How do you grip a surface that is partly greasy and partly charged, and built largely from loops? That was the problem posed by this site on a bacterial Schlafen AlbA-2 domain-containing protein, where a tryptophan and a small nonpolar patch lay beside a loop rich in lysine and arginine.

The target sequence was: MTPPDLSQRLNNLIATWENEVVEFKQAGDGYSTDEIGKYFSALANEANLRGADGGWLVFGVNNKTRRVVGTDYRLQSERLHSLKMQIAENAEPRITFREIHELEHADGRVLMFEIPAAPQGIPDLAPVSRTPL

The starting binder, a helical miniprotein of 90 residues, was: QKLKIKDFGIMRFQLTQILKELKDKKLLKYVDKEIDELIEKDEEDDDEETIKELKEFVKKMVKKIEKRHPNAELSEENKKTLEMIKKKLQ

Backbone model:
């Protein structure tokens, strides 16, 4: 996805009222992997319940104002993308982010975590926990 | 139809997009700043008095946009957005 396409997707997520499965966080570098796993499961399950294709977790946006504020979560690309395997290792069934998008917005760095809907026939995806992390 | 504080964050963004299309930089800056300041007053999640102030402010701004731009040709997206805002405020 090109930077202009990513920016348009972010604007759509920010401007969406009620039909999007999305969570906005101002997460910093120390943001817990356990918390990300919790939101991954919640968003995947919510998307399945609504019949949506998937959900989004967005770092670097204030939820109340919908203003981009930026994030320094895992600035190194290798560490950032390793999160996909960390989530997969603890998910049942073994699903993970479709993609982790990194956007350099004028007002700060934004991360957009694309989350698939939980498979049908499994009522709840267990919260991701990485005790050995 | 109960509005929450986050709904006004969405309306702030939507109104700024509309005002950007209308090239009304002055009103854009005013709306953007004033809604942020009202949202920051919300000390008790979804405070009813703050929601009431935001509702009245946004109603006023919609009327002002329409008065300043009576013959505006908004994109279909922004036209629908403005109508949705008006509906949410009723």
């Amino acid at each position: 996805m090109t930077p202009p396409d990513l920016s348009q997707r972010l604007n759509n997520l920010i401007a969406t009222w009620e039909n999007e499965v999305v969570e906005f966080k101002q997460a910093g570098d120390g943001y817990s992997t356990d918390e990300i796993g919790k939101y991954f499961s919640a968003l995947a399950n919510e998307a399945n319940l609504r019949g949506a294709d998937g959900g989004w977790l967005v770092f670097g946006v204030n939820n109340k104002t919908r203003r981009v504020v930026g994030t320094d979560y895992r600035l190194q690309s290798e560490r950032l993308h390793s999160l996909k395997m960390q989530i997969a290792e603890n998910a049942e069934p073994r699903i993970t982010f479709r993609e982790i998008h990194e956007l350099e917005h004028a007002d700060g760095r934004v991360l957009m975590f694309e989350i698939p809907a939980a498979p049908q026939g499994i009522p709840d995806l267990a919260p991701v926990s990485r005790t050995p992390l | 139809q109960k509005l929450k504080i986050k709904d006004f964050g969405i309306m702030r963004f939507q109104l700024t997009q509309i005002l950007k299309e209308l090239k009304d930089k002055k009103l854009l800056k005013y709306v953007d700043k004033e809604i942020d300041e009202l949202i920051e007053k919300d000390e008790e999640d979804d405070d009813e008095e703050t929601i009431k102030e935001l509702k009245e402010f946004v109603k006023k701004m919609v009327k002002k946009i329409e008065k300043r731009h009576p013959n505006a040709e908004l994109s279909e997206e922004n036209k629908k957005t403005l109508e949705m805002i008006k509906k949410k405020l009723q």

Every structure and binding outcome here was computed, with no measurement behind it. In the starting model, the binder's first helix lay against target Ala15 and Trp17, while aspartates in and just after its second helix paired with target Lys64 and Arg67. In each round, a script made substitutions in the best binder so far, which I'll call the working design.

Round one was Ile5Val/Glu21Ser/Asp32Tyr. In helix 1, Ile5 had rested on target Lys64 and Glu21 had no lasting partner; in helix 2, Asp32 had formed a salt bridge with target Arg67. For this variant, predicted binding deteriorated, and the starting design stayed. The variant could not be placed reliably on the target, so its contacts were unknown, but a shorter side chain and a missing negative charge may both have contributed.

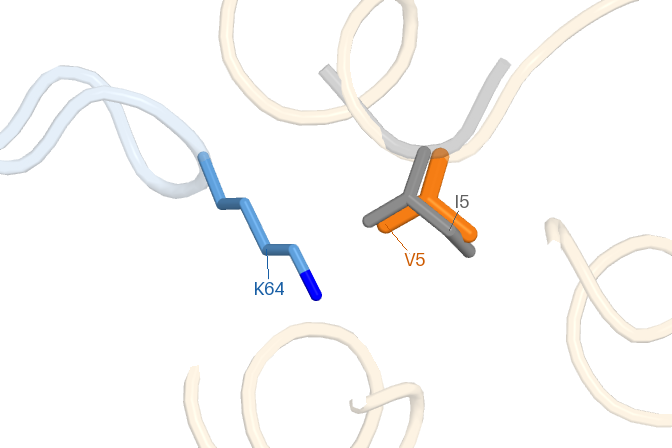
Ile5Val is shown beside target Lys64, with the old side chain gray, the new one orange and the target blue. Throughout, dashed lines are the polar contacts of just the one model drawn; the discussion ignores those that don't recur across predictions.

Round two brought Ile39Lys/Asp45Gln/Met84Leu. Ile39, in helix 2, had leaned on target Lys64 and Thr65, loop residue Asp45 had paired with that lysine, and Met84, in helix 4, had touched target Trp17. The computed outcome was a loss of binding. No dependable arrangement emerged, though adding a positive charge and removing a negative one near a lysine seemed likely culprits.

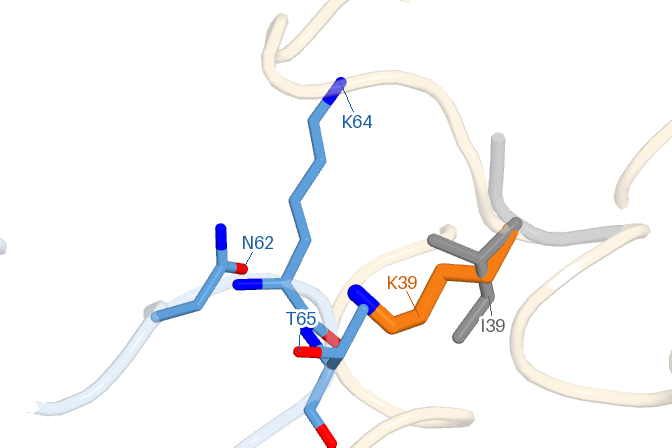
Ile39Lys is laid onto the earlier pose, beside target Asn62, Lys64 and Thr65.

Next came Gly9Glu/Asp32Glu/Ile39Leu. Gly9, in helix 1, had only grazed target Lys64, Thr65 and Arg66, the same loop that Asp32 and Ile39 engaged. With these substitutions, the binder was predicted to hold the target far less firmly, and its position became uncertain. Two changes were conservative, so I suspected that glutamate lacked room at position 9, although nothing isolated it.

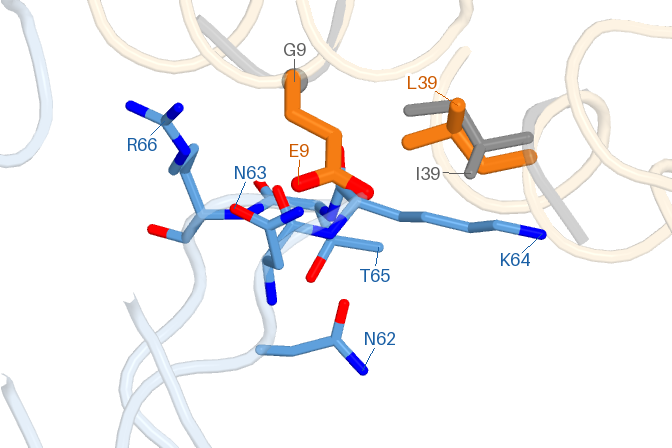
Gly9Glu and Ile39Leu are overlaid on the earlier pose, along target Asn62 through Arg66.

Round four tried Ile10Lys/Arg12Lys/Asp42Val. In helix 1, Ile10 had nestled among target Ala15, Trp17 and Arg66, and Arg12 had hydrogen-bonded to the backbone of target Thr65 and Arg66. Loop residue Asp42 had paired with target Lys64. Adding these substitutions was expected to make binding much weaker. No clear complex resulted; plausibly, a charge was unwelcome in the nonpolar patch, lysine could not reproduce arginine's hydrogen bonds, and valine forfeited a salt bridge.

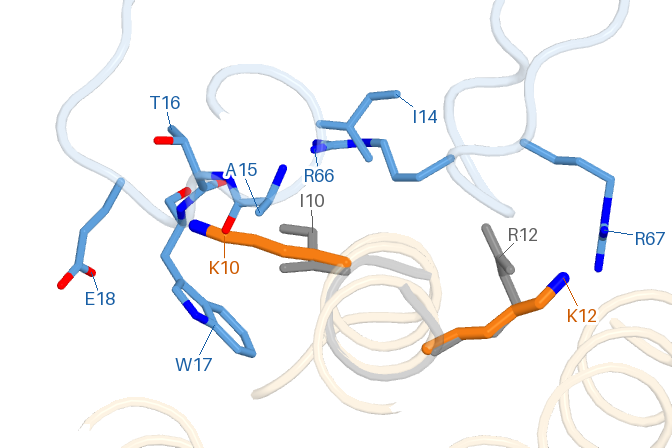
Ile10Lys and Arg12Lys appear on the earlier pose, near target Ala15, Trp17, Arg66 and Arg67.

Round five combined Arg12Trp/Phe13His/Asp42Tyr. Arg12 and Asp42 had held the target's basic loop, while Phe13 had covered target Asn11, Ile14 and Ala15. Against the working design, this variant's predicted affinity was far lower. Its contacts were unresolved, but bulky rings may have suited the charged loop poorly, and the more polar histidine may have covered the nonpolar patch less well.

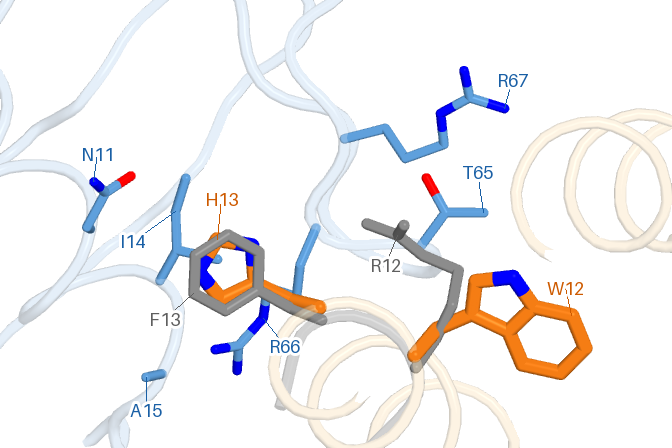
Phe13His and Arg12Trp are shown with target Asn11, Ile14, Ala15 and Thr65 through Arg67.

Round six made Arg12Tyr/Asp32Trp. Both old residues had sat near target Arg67, the arginine as a like charge and the aspartate as a partner. Set against the working design, the variant was far inferior in modelled binding, with no settled placement. Any relief from repulsion was apparently outweighed by lost polar contacts or added bulk.

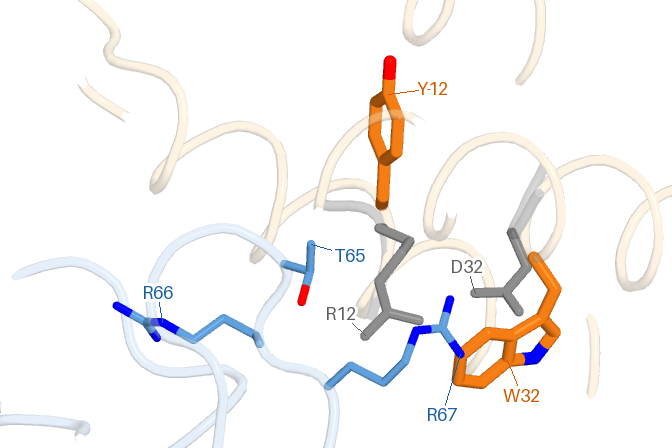
Asp32Trp and Arg12Tyr are laid onto the earlier pose, beside target Thr65, Arg66 and Arg67.

Round seven was Met11Lys/Arg12Leu/Asp32Gln. Met11 had lain against target Trp17, and the other two had engaged the basic loop. For this variant, computed binding deteriorated sharply. The model offered no trustworthy contacts, but leucine's side chain cannot donate hydrogen bonds and glutamine carries no charge, while lysine may have disturbed the other half of the site.

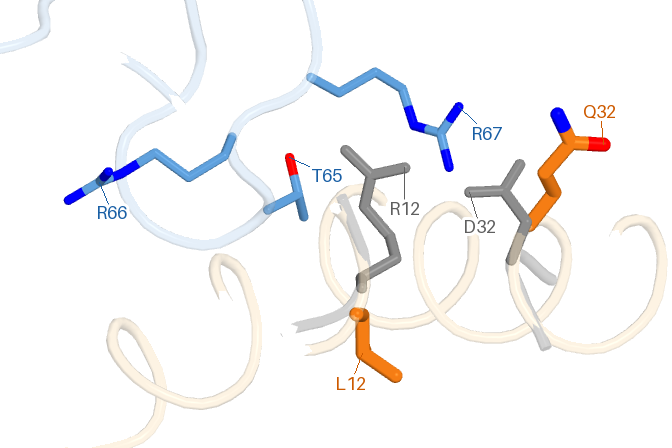
Arg12Leu and Asp32Gln are overlaid on the earlier pose, with target Thr65 through Arg67.

Round eight paired Gly9Pro/Ile39Glu, at two positions that had faced target Lys64 and Thr65. The predicted outcome was a large loss of binding, leaving the starting design still in place. With no reliable structure, I could only infer that proline distorted the helix, or that glutamate, despite the nearby lysine, was a poor substitute for nonpolar packing.

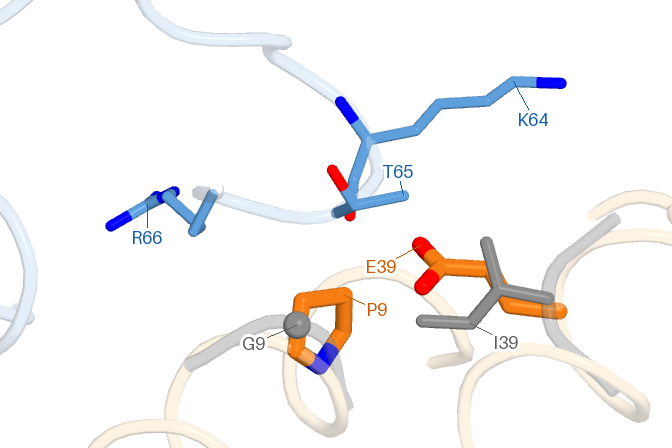
Gly9Pro and Ile39Glu are shown with target Lys64, Thr65 and Arg66.

Round nine brought Ile10Leu/Met11Tyr/Asp42Glu. Ile10 had touched target Ala15, Trp17 and Arg66, Met11 had shared that tryptophan, and Asp42 had paired with target Lys64. With these substitutions, the binder was predicted to hold the target far more firmly, and it became the working design.

Leu10 kept the old contacts and also reached target Thr16, Tyr11 lay on target Trp17, and Glu42 preserved the salt bridge. Elsewhere, target Arg67 gained packing from binder Arg12 and a backbone hydrogen bond with binder Asp32, while binder Asp7 and Gln14 left the tryptophan. Leucine's different branching may have fitted the patch better, and an aromatic ring is a natural partner for tryptophan, but the credit belonged to the set.

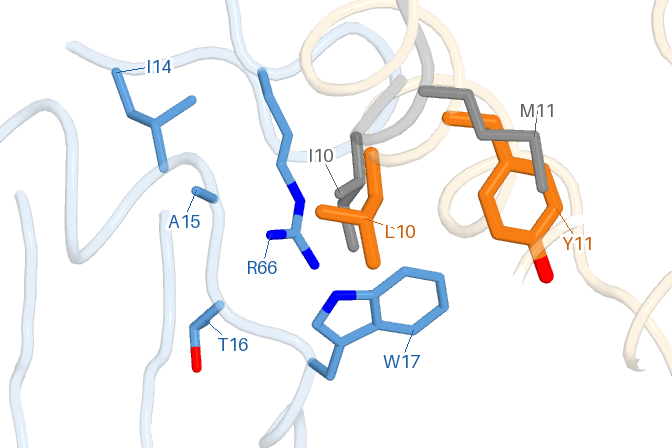
Ile10Leu and Met11Tyr are shown against target Ile14 through Trp17 and Arg66.

Round ten tried Phe13Tyr/Glu42Asp. Phe13 had been resting on target Ile14 and Ala15, and Glu42 had paired with target Lys64. Adding these substitutions was expected to make binding tighter, and both were carried forward. Tyr13 kept the same packing, while the restored Asp42 added a backbone hydrogen bond to its salt bridge. The shorter acid may have drawn the loops together, which suggested that glutamate had not been essential to the previous gain. The contacts revealed no role for tyrosine's hydroxyl.

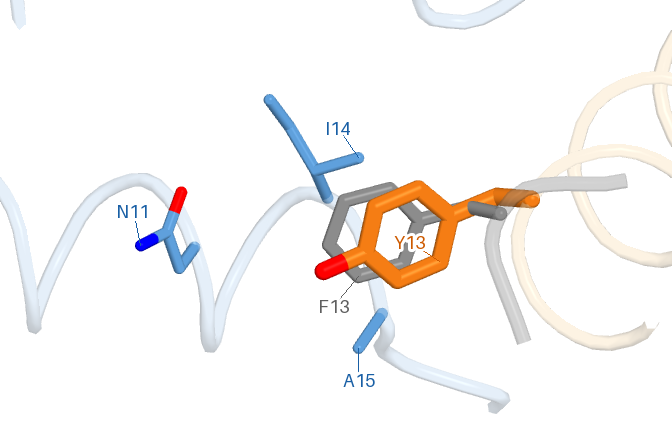
Phe13Tyr is shown beside target Asn11, Ile14 and Ala15.

Round eleven made Gly9His/Tyr11Val. By then Gly9 had a backbone-to-backbone hydrogen bond with target Lys64, and Tyr11 lay on target Trp17. Relative to the new working design, predicted affinity was much lower, and the binder found no convincing position. Histidine may have crowded the close backbone approach, while valine offered the tryptophan much less surface.

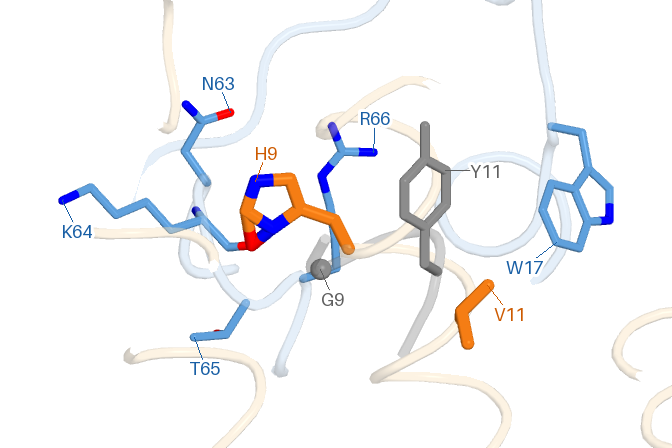
Gly9His and Tyr11Val appear with target Trp17 and Asn63 through Arg66.

Round twelve combined Lys6Arg/Arg12Tyr/Gln14Ala, all in helix 1. Lys6 had brushed target Asn63 and Lys64, while Arg12 and Gln14 had hydrogen-bonded to the target backbone at Thr65 and Ala15, respectively. Compared with the working design, the variant was far inferior in computed binding. Its geometry was uncertain, but replacing the side chains that held the target's backbone offered a plausible explanation.

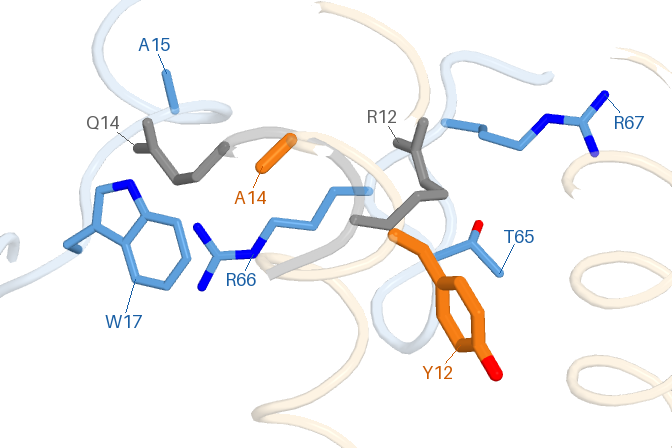
Arg12Tyr and Gln14Ala are shown with target Ala15, Trp17 and Thr65 through Arg67.

Round thirteen was Gln14Phe/Ile39Phe. Gln14 had bonded to the backbone of target Ala15, and Ile39 had fitted against target Lys64 and Thr65. For this variant, predicted binding deteriorated greatly, and no contacts could be assigned. One ring could not supply glutamine's hydrogen bond, and the other was perhaps too large for isoleucine's place.

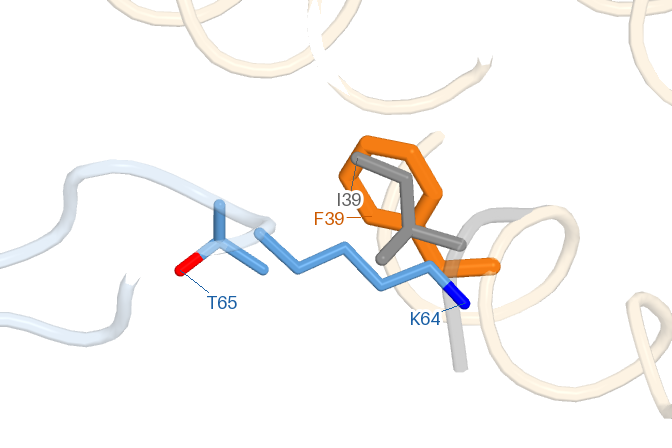
Ile39Phe is shown beside target Lys64 and Thr65.

Then came Lys6Phe/Asp32Leu. Lys6 had skimmed target Asn63 and Lys64, whereas Asp32 had held target Arg67 through a salt bridge and a backbone hydrogen bond. The modelled outcome was a steep loss of binding, without a well-defined complex. Losing the acid seemed the likelier cause, although phenylalanine could have contributed.

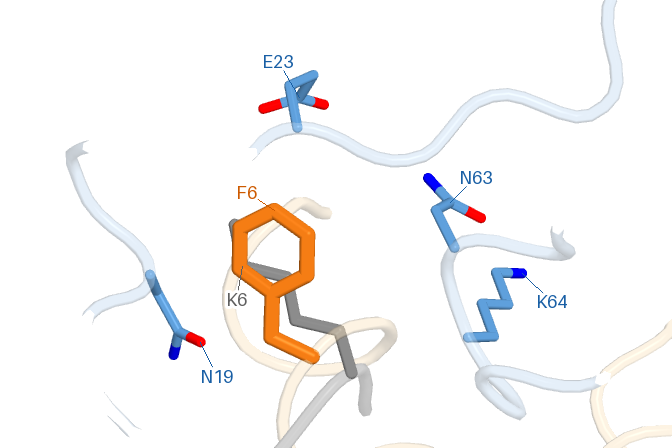
Lys6Phe is laid onto the earlier pose, near target Asn19, Glu23, Asn63 and Lys64.

Round fifteen tried Arg12Asp/Lys88Ile. Arg12 had bonded to target Thr65 and lain along target Arg67, while Lys88, in helix 4, had touched target Trp17. With this pair, the binder was predicted to hold the target far less firmly, and its placement was unclear. You might expect an acid to suit a basic loop, but aspartate lacks arginine's reach and hydrogen-bond donors, which may have mattered more than charge.

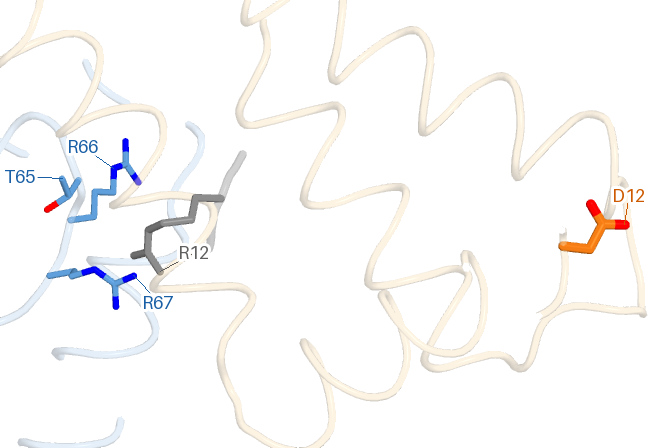
Arg12Asp is overlaid on the earlier pose, beside target Thr65, Arg66 and Arg67.

Round sixteen brought Leu10Ile/Asp32Arg/Glu77Lys. Leu10 had contacted target Ala15, Thr16, Trp17 and Arg66, Asp32 had paired with target Arg67, and Glu77, in helix 4, had made no consistent contact. Adding these substitutions was expected to make binding far weaker, and the model settled on no clear arrangement. Isoleucine had been compatible with the starting interface, so the charge reversal facing the target arginine was the stronger suspect.

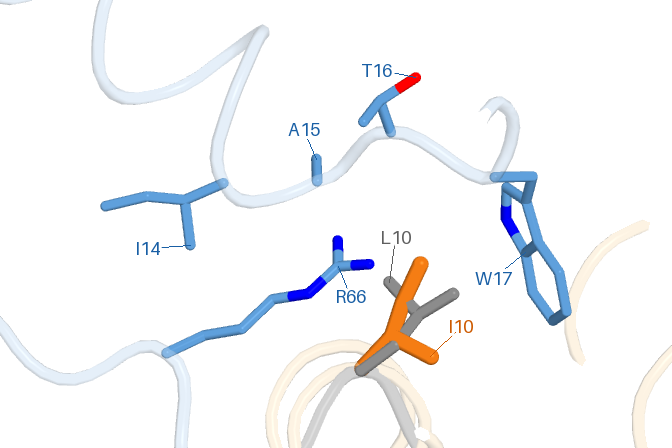
Leu10Ile appears on the earlier pose, with target Ile14 through Trp17 and Arg66.

Round seventeen paired Arg12Met/Asp32Arg. Both old residues had contacted target Arg67, and Arg12 had also held the backbone of target Thr65. Against the working design, this variant's computed affinity was far lower. Its contacts could not be trusted, but methionine probably gave up the hydrogen bond while the new arginine introduced repulsion.

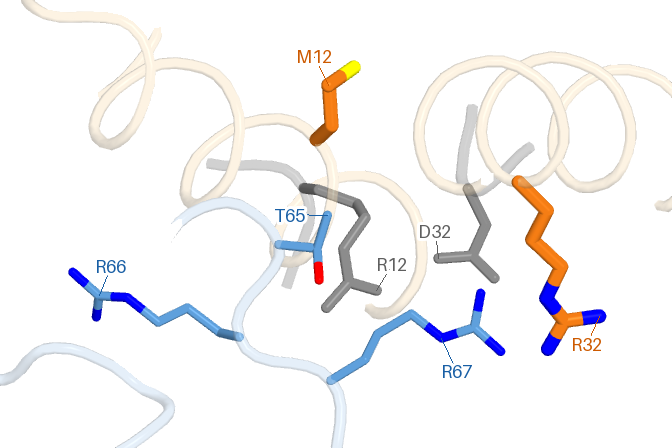
Arg12Met and Asp32Arg are shown with target Thr65, Arg66 and Arg67.

The best design overall was therefore the one from round ten. It differed from the start by Ile10Leu/Met11Tyr/Phe13Tyr, had a confidently modelled interface, and was predicted to bind far better.

Its sequence was: QKLKIKDFGLYRYQLTQILKELKDKKLLKYVDKEIDELIEKDEEDDDEETIKELKEFVKKMVKKIEKRHPNAELSEENKKTLEMIKKKLQ

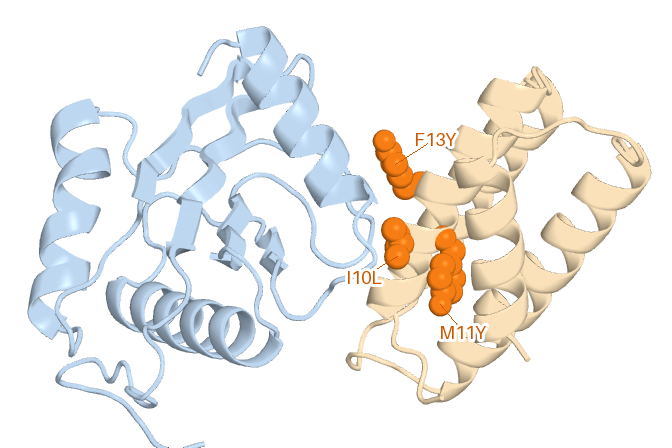
The whole final complex shows the target in pale blue and the binder in pale orange, with orange spheres for side chains that differ from the start.

So what did this target want from a binder? Around target Ile14 through Trp17, the predictions favored nonpolar and aromatic cover: leucine at binder position 10 and tyrosines at 11 and 13, with binder Met84, Ile85 and Lys88 also resting on the tryptophan. At the basic loop they favored well-placed acids, with binder Asp32 and Asp36 facing target Arg67 and binder Asp42 facing target Lys64, while binder Ile5 and Ile39 packed against that lysine. The target's backbone offered further handholds, taken by the binder's tiny Gly9 and its long, polar Arg12 and Gln14.

The predictions disfavored variants that replaced binder Gly9, Arg12, Gln14, Asp32 or Ile39, or put lysine at positions 10 or 11. Those substitutions always came in company, so each remained a warning rather than a proven cause. On balance, the models favored keeping the polar network intact while refining the shape of the side chains on the nonpolar patch.